Mutating a nanobody against a Chryseobacterium DUF1508 protein

The target is a DUF1508 domain-containing protein from Chryseobacterium: MAKYIIRKSFDGKYWWVLIAPNGDNLLTSDAYTSKEGCLNGVQTSKESLKDSNFKMLMTARKYEPYFTQIADNYQILARSEIYPAAYARDAATDTVKNYAADAVIEDLS

The starting binder is a nanobody of 126 residues: QVQLVESGGGLVQPGGSLRLSCAASGSDFMFFAHGWYRQAPGKQRELVAHITPNGKINYADSVKGRFTISRDNAKNTVYLQMNSLKPEDTAVYYCNEGDGFFGGRDGLDDDEFASWGQGTQVTVSS

Here is the predicted structure of the unmutated complex.
Amino acid sequence: MAKYIIRKSFDGKYWWVLIAPNGDNLLTSDAYTSKEGCLNGVQTSKESLKDSNFKMLMTARKYEPYFTQIADNYQILARSEIYPAAYARDAATDTVKNYAADAVIEDLS
Amino acid sequence: QVQLVESGGGLVQPGGSLRLSCAASGSDFMFFAHGWYRQAPGKQRELVAHITPNGKINYADSVKGRFTISRDNAKNTVYLQMNSLKPEDTAVYYCNEGDGFFGGRDGLDDDEFASWGQGTQVTVSS
């Protein structure tokens, strides 16, 4: 099953990752100043699963595909890993759409 | 391809002000981070100011209170307002655009994700 993992960085900020059932990292969030903000970010991520909530991108230097998840208010929630090809990136967005809503939350902060 | 064109550099006396502009094209500007870096002769390039896509801003300690980064998403342009300039601010100033979204969490703009302009010279001398 997929899961959101809550972590705390050395600077005291909170962040989450979404892990696919196969263990792949699908999304890594922006930093939050509080755990409550981070958990609200997870909930927003679970609700931001339309095609319009995903921005398909290429890295600036090597032109490798990745994507970001954006909220309905256009705030960027999270960034994907870098994929070897656009079809792999696109498949990863489908995985987010299929598994994020029901993903469990694991607080390792 | 992302193209970044800096302007606004020049020669100014100590205590003066300059406003740098960086016009971006070829990207979906609002979804990227933007920053200003500077490099004096014989020194390593250093961060001056950085703004994330979500509007989070970081400054180098040496410029806090004197410099202000801003951007205009409608014009695809990032600015650096430099006030109270000192001779030690003399450098080539480079604009960048990249996915510094997570670099701010680690305090770094990742070169893998960044494009750079050609630079604009700022010289502060009496």

The site lies mostly on the target's strands and the loops between them. It offers hydrophobic surface at L57, A60, I70, I76 and A78, an aromatic ring at Y66, positive charges at K55, R61, K62 and R79, and a polar stretch from T28 to the acidic D30. Numbering runs sequentially along each chain, with no antibody scheme. All the structures and outcomes here are computed predictions, and none has been checked by experiment.

Each step mutates the best design so far, which I call the template. At the outset that is the starting nanobody, which has no reliable placement on the target.

Step 1 combines D28Y in CDR1 with F102W and F113D in CDR3, none of which has a known partner to lose. Swapped into the template, these changes are predicted to impair binding. The variant cannot be placed reliably either, so contacts offer no explanation, and the three mutations are dropped together.

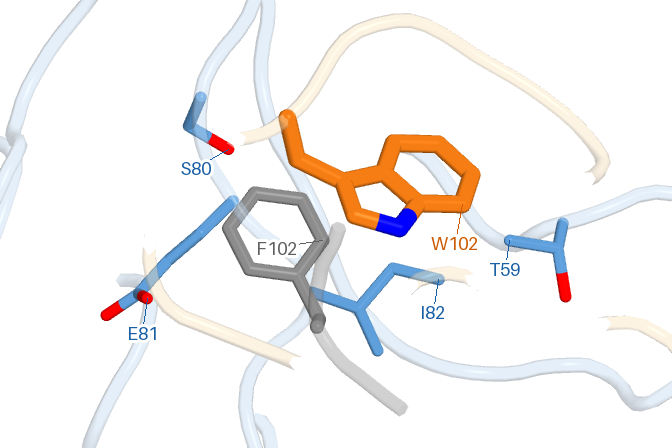
F102W near target T59, S80, E81 and I82, with the old binder laid onto the new pose, the old side chain gray, the new one orange and target residues blue. In every panel, a dashed line is a polar contact in that particular model; the description keeps to bonds found in a majority of the models.

Step 2 tries D28E and F31D in CDR1 with D99W in CDR3, again with no defined contacts beforehand. This variant is one to drop, as it is expected to bind worse. It trades an aromatic for an acid in one loop and does the reverse in the other, but with the pose still uncertain we cannot say which change matters.

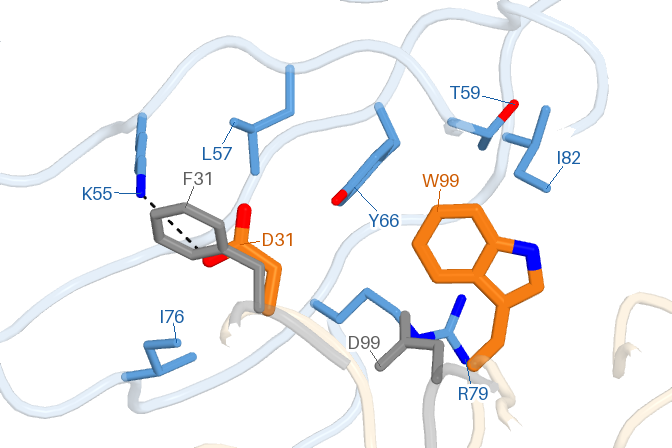
D99W and F31D near target K55, L57, T59, Y66, I76, R79 and I82, with the old binder laid onto the new pose.

Step 3 is D111E, which adds a methylene to a CDR3 acid with no assigned partner. Predicted affinity is similar to the template's. E111 forms a salt bridge with target R61, plausibly helped by its longer reach, but this brings no clear advantage and D111 stays.

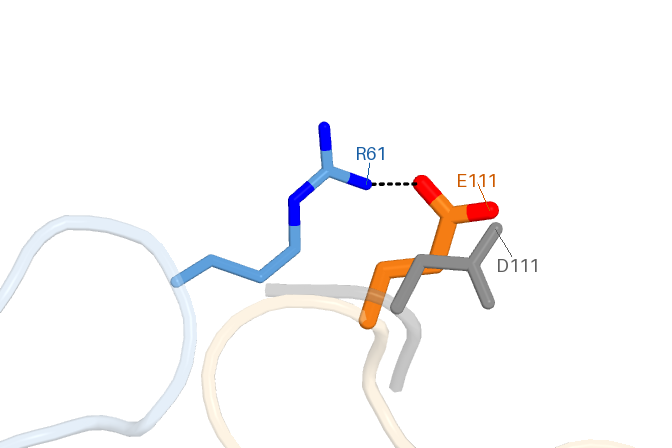
D111E beside target R61.

Step 4 is D99N, which removes a CDR3 charge while keeping nearly the same shape; what the aspartate touches is still undefined. In the template, this change weakens computed binding. No dependable pose emerges to explain why, and we keep the starting sequence.

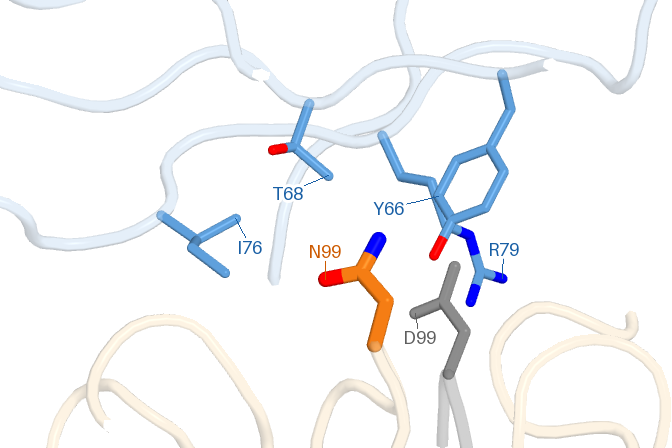
D99N with target Y66, T68, I76 and R79.

Step 5 is S115V, at the end of CDR3, where the serine has no established contact. This one is a keeper, predicted to bind better. The nanobody now has a credible pose, with V115 resting against target A60. A small branched hydrocarbon probably suits the alanine's methyl group better than a hydroxyl does. V115 enters the template.

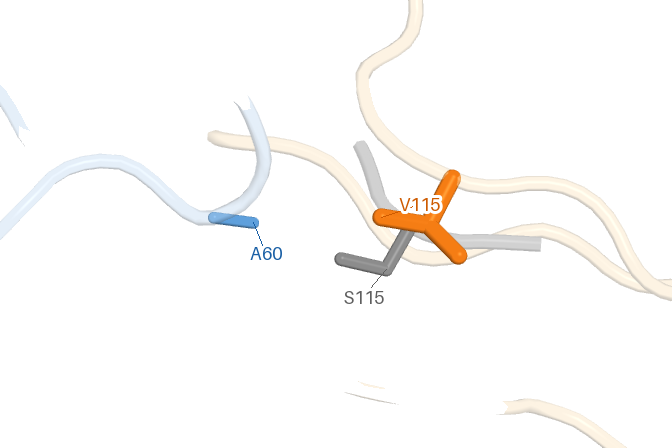
S115V beside target A60.

Step 6 is F102K, replacing a CDR3 ring that lies against target R79. Modelled affinity is lower than the template's. The pose becomes uncertain again. A lysine gives up the flat packing surface and would put a positive charge near an arginine, and either could account for the loss. F102 stays.

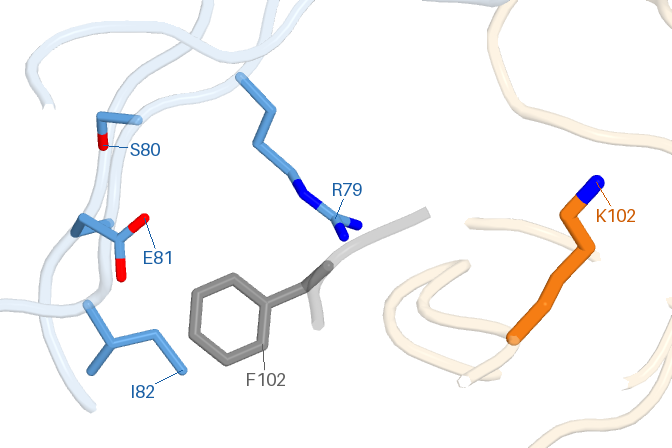
F102K near target R79, S80, E81 and I82, with the variant laid onto the earlier design's pose.

Step 7 is F32W, enlarging a CDR1 aromatic that touches target A60. Put into the template, the tryptophan is predicted to impair binding. The pose shifts, and W32 lies against target L57 instead. Binder N54 now meets target Y74, binder D99 pairs with target R79, and binder E112 hydrogen-bonds to target T59. Meanwhile binder D28 loses target K55 and L57, and binder F31 loses target I76. The larger ring seems to be accommodated at the expense of the existing CDR1 contacts, and it is not kept.

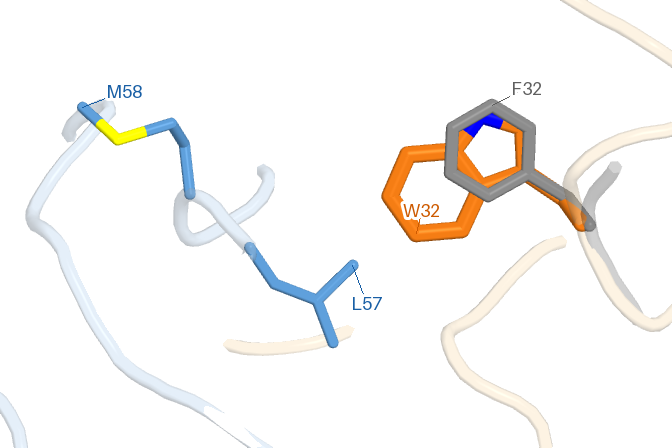
F32W near target L57 and M58, with the old binder laid onto the new pose.

Step 8 is K56L in CDR2. The lysine lies against target D30, forms a salt bridge with it, and hydrogen-bonds to the backbone of target A31. The variant is a drop, with weaker binding expected. It no longer settles convincingly on the target. Leucine supplies neither a charge nor a side-chain donor, which suggests that this polar edge needs more than packing.

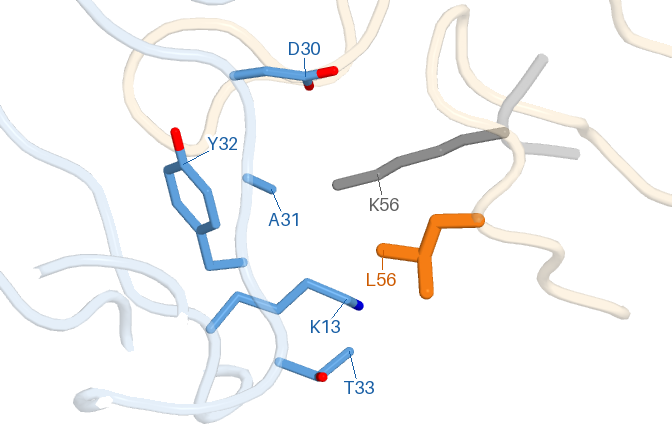
K56L with target K13, D30, A31, Y32 and T33.

Step 9 is F32R, again replacing the phenylalanine that touches target A60. Predicted affinity is far higher than the template's. R32 keeps the contact with A60 and adds hydrogen bonds to the target's M58 backbone and Y66 side chain, while binder D99 comes to rest against that same tyrosine. The likely reason is that arginine's flexible stem preserves the packing while its guanidinium reaches polar partners that neither aromatic engages. R32 joins V115 in the template.

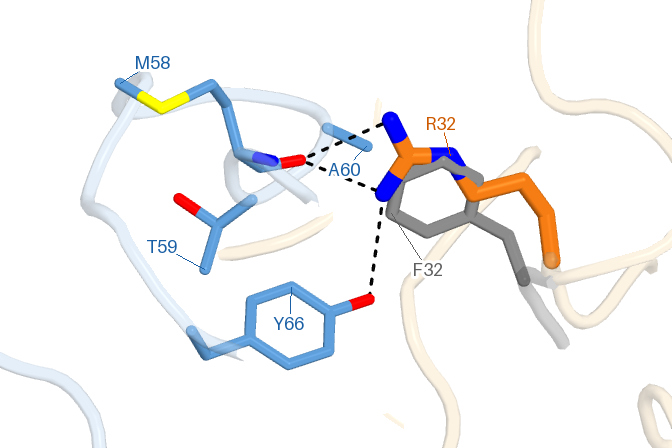
F32R with target M58, T59, A60 and Y66.

Step 10 combines D28N, D99Q and G103D. Binder D28 forms a salt bridge with target K55 and touches L57. Binder D99 sits against target T59 and Y66, hydrogen-bonding to that tyrosine and to the A60 backbone. Binder G103 makes a main-chain hydrogen bond with the backbone of target S29. Together, the changes severely impair modelled binding. No reliable pose survives. Neutralizing a salt bridge, lengthening and neutralizing a well-connected acid, and adding a side chain where two backbones meet could each do harm, but their effects cannot be separated. All three are discarded.

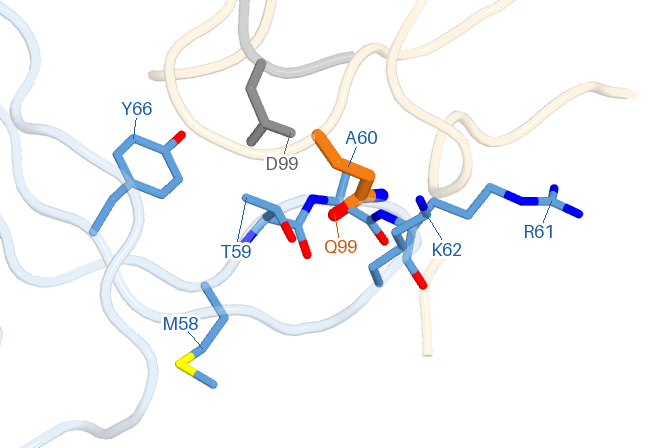
D99Q near target M58, T59, A60, R61, K62 and Y66, with the variant laid onto the earlier design's pose.

Step 11 is V115S, restoring the original serine where the valine now contacts target A60 and R61. We drop this variant, which is predicted to bind worse. S115 hydrogen-bonds to the backbone of target A60, but the packing is gone, as is the bond from binder R32 to target Y66. This agrees with step 5: nonpolar contact appears to be worth more here than a hydroxyl.

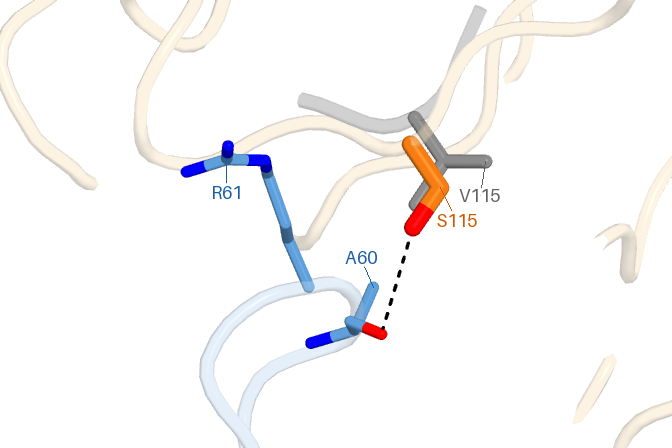
V115S beside target A60 and R61.

Step 12 is A114T, at a CDR3 alanine whose backbone hydrogen-bonds to target R61. Computed affinity comes out below the template's. T114 only grazes R61, and binder R32 loses its bond to target Y66, although binder F101 picks up target I76. A beta-branched side chain may disturb the local backbone geometry. The alanine stays.

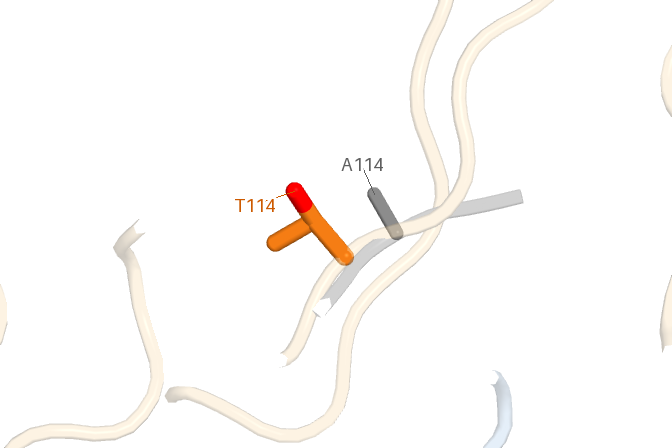
A114T, with no target residue close enough to be drawn.

Step 13 is F113Y, adding a hydroxyl to a CDR3 ring that leans on target K62. Swapped into the template, it leaves predicted binding about the same. Y113 leans on K62 too, so the hydroxyl seems to add little. Binder K56 gains packing with target D30, and binder F101 with target D30 and I76, while binder R32 loses its bond to target Y66. Losing that bond evidently does not always mean a worse prediction. The template keeps F113.

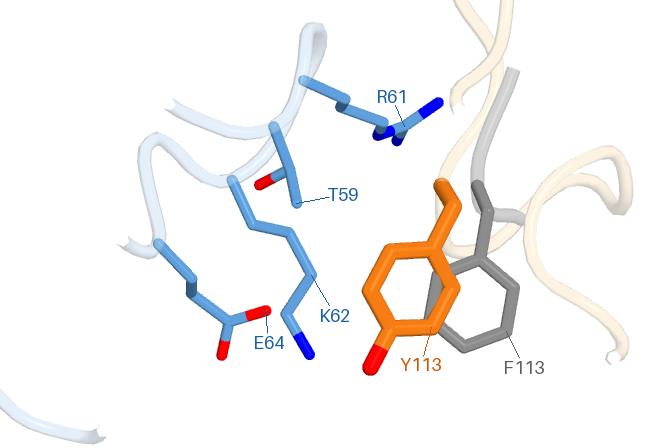
F113Y with target T59, R61, K62 and E64.

Step 14 is A114G, removing the methyl from the alanine whose backbone bonds to target R61. This is a drop, expected to bind worse. G114 makes only marginal contact with R61, and the bond from binder R32 to target Y66 goes again. New contacts, binder F101 on target I76 and a salt bridge from binder D106 to target R79, do not make up the difference. Since both threonine and glycine lose the backbone bond, alanine may hold the loop in a shape that neither branching nor extra flexibility preserves.

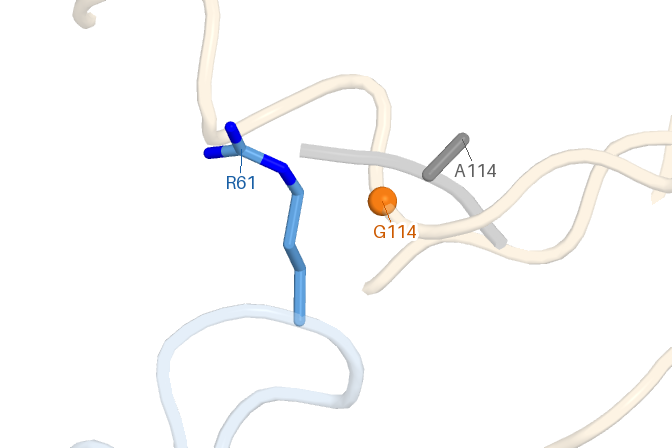
A114G beside target R61.

Step 15 combines T52N in CDR2 with R105G and F113D in CDR3. Neither T52 nor R105 has a persistent target contact, while F113 rests on target K62. Predicted affinity is higher than the template's. N52 hydrogen-bonds to target D30, D113 forms a salt bridge with target K62, and G105 still has no steady partner. Binder F31 also gains packing with target I70, and binder K56 with target D30. Both new polar pairs make chemical sense, and removing an arginine may help against a site rich in positive charge, but no single mutation can take the credit. Indeed, F113D was also in the unsuccessful combination of step 1, on a different template. All three are carried forward.

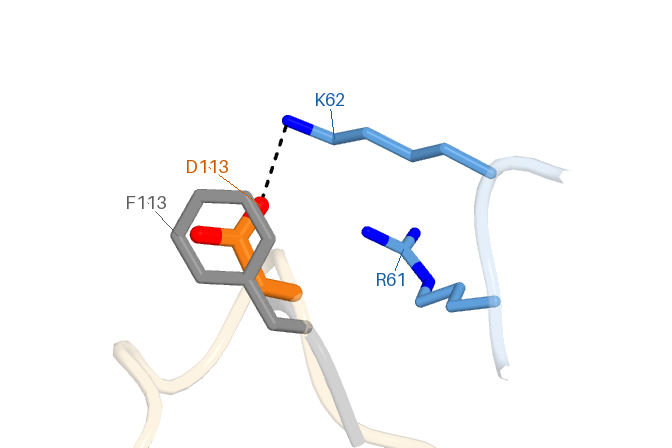
F113D beside target R61 and K62.

Step 16 is F102Y. By now this CDR3 phenylalanine is nestled among target T28, S29, D30, I76, A78 and R79. Introduced into the template, the tyrosine weakens modelled binding. Y102 merely brushes target D30 and A31. Binder G100 and G103 lose their backbone bonds to target R79 and S29, respectively, and binder R32 loses its bond to target Y66. Instead, binder F101 moves against target S29 and D30, and the backbone of binder D99 bonds to target R79. The niche probably cannot accommodate the hydroxyl, so the loop rearranges. F102 is retained.

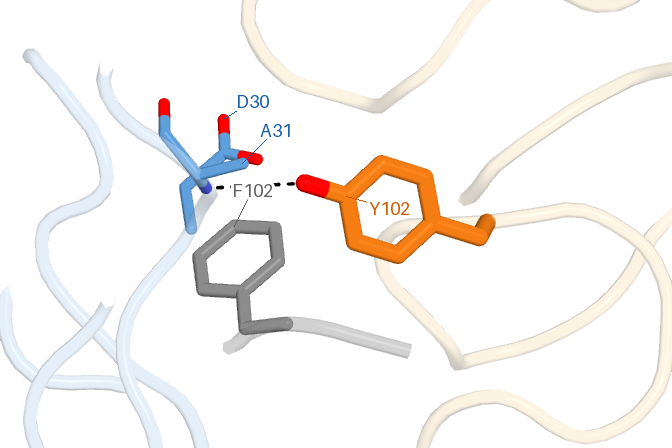
F102Y near target D30 and A31, with the old binder laid onto the new pose.

The best design is therefore the one from step 15, carrying F32R, T52N, R105G, F113D and S115V. It is predicted to bind far better than the start, and its interface is modelled with confidence.

Its sequence is: QVQLVESGGGLVQPGGSLRLSCAASGSDFMFRAHGWYRQAPGKQRELVAHINPNGKINYADSVKGRFTISRDNAKNTVYLQMNSLKPEDTAVYYCNEGDGFFGGGDGLDDDEDAVWGQGTQVTVSS

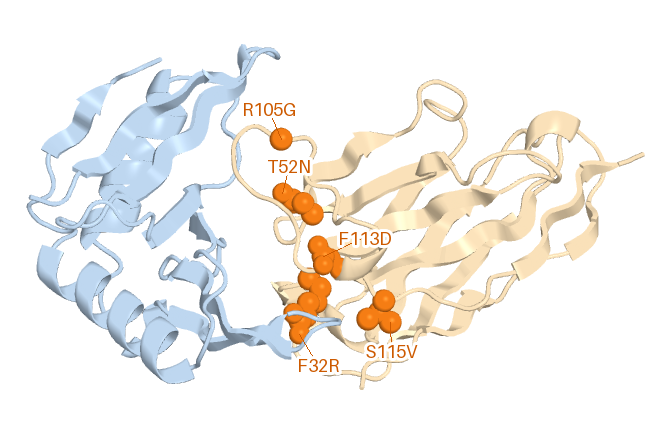
The whole final complex, with the target pale blue, the binder pale orange and the side chains that differ from the start as orange spheres.

Against this target, the predictions favor close packing bordered by well-matched polar groups. In CDR1, the clearest preference is for arginine at 32, which both packs against target A60 and hydrogen-bonds to the M58 backbone and Y66. Nearby, binder D28 pairs with target K55, and binder F31 covers target L57, I70 and I76, though neither binder residue was changed alone. In CDR2, target D30 is met by hydrogen-bond donors and a positive charge, from binder N52, N54 and K56, with the most direct evidence for the lysine.

In CDR3, the predictions favor phenylalanine at 102, with G100 and G103 making backbone bonds on either side, and aspartate at 99 against target Y66. Along the target's A60 to K62 loop they favor a small hydrophobic side chain at binder 115 and alanine at 114. Position 113 is more permissive: either aromatic tried can lie on target K62, and the best design has an acid there. The changes they disfavor are tryptophan at 32, leucine at 56, a neutral amide at 99, a positive charge or ring hydroxyl at 102, threonine or glycine at 114, and serine at 115.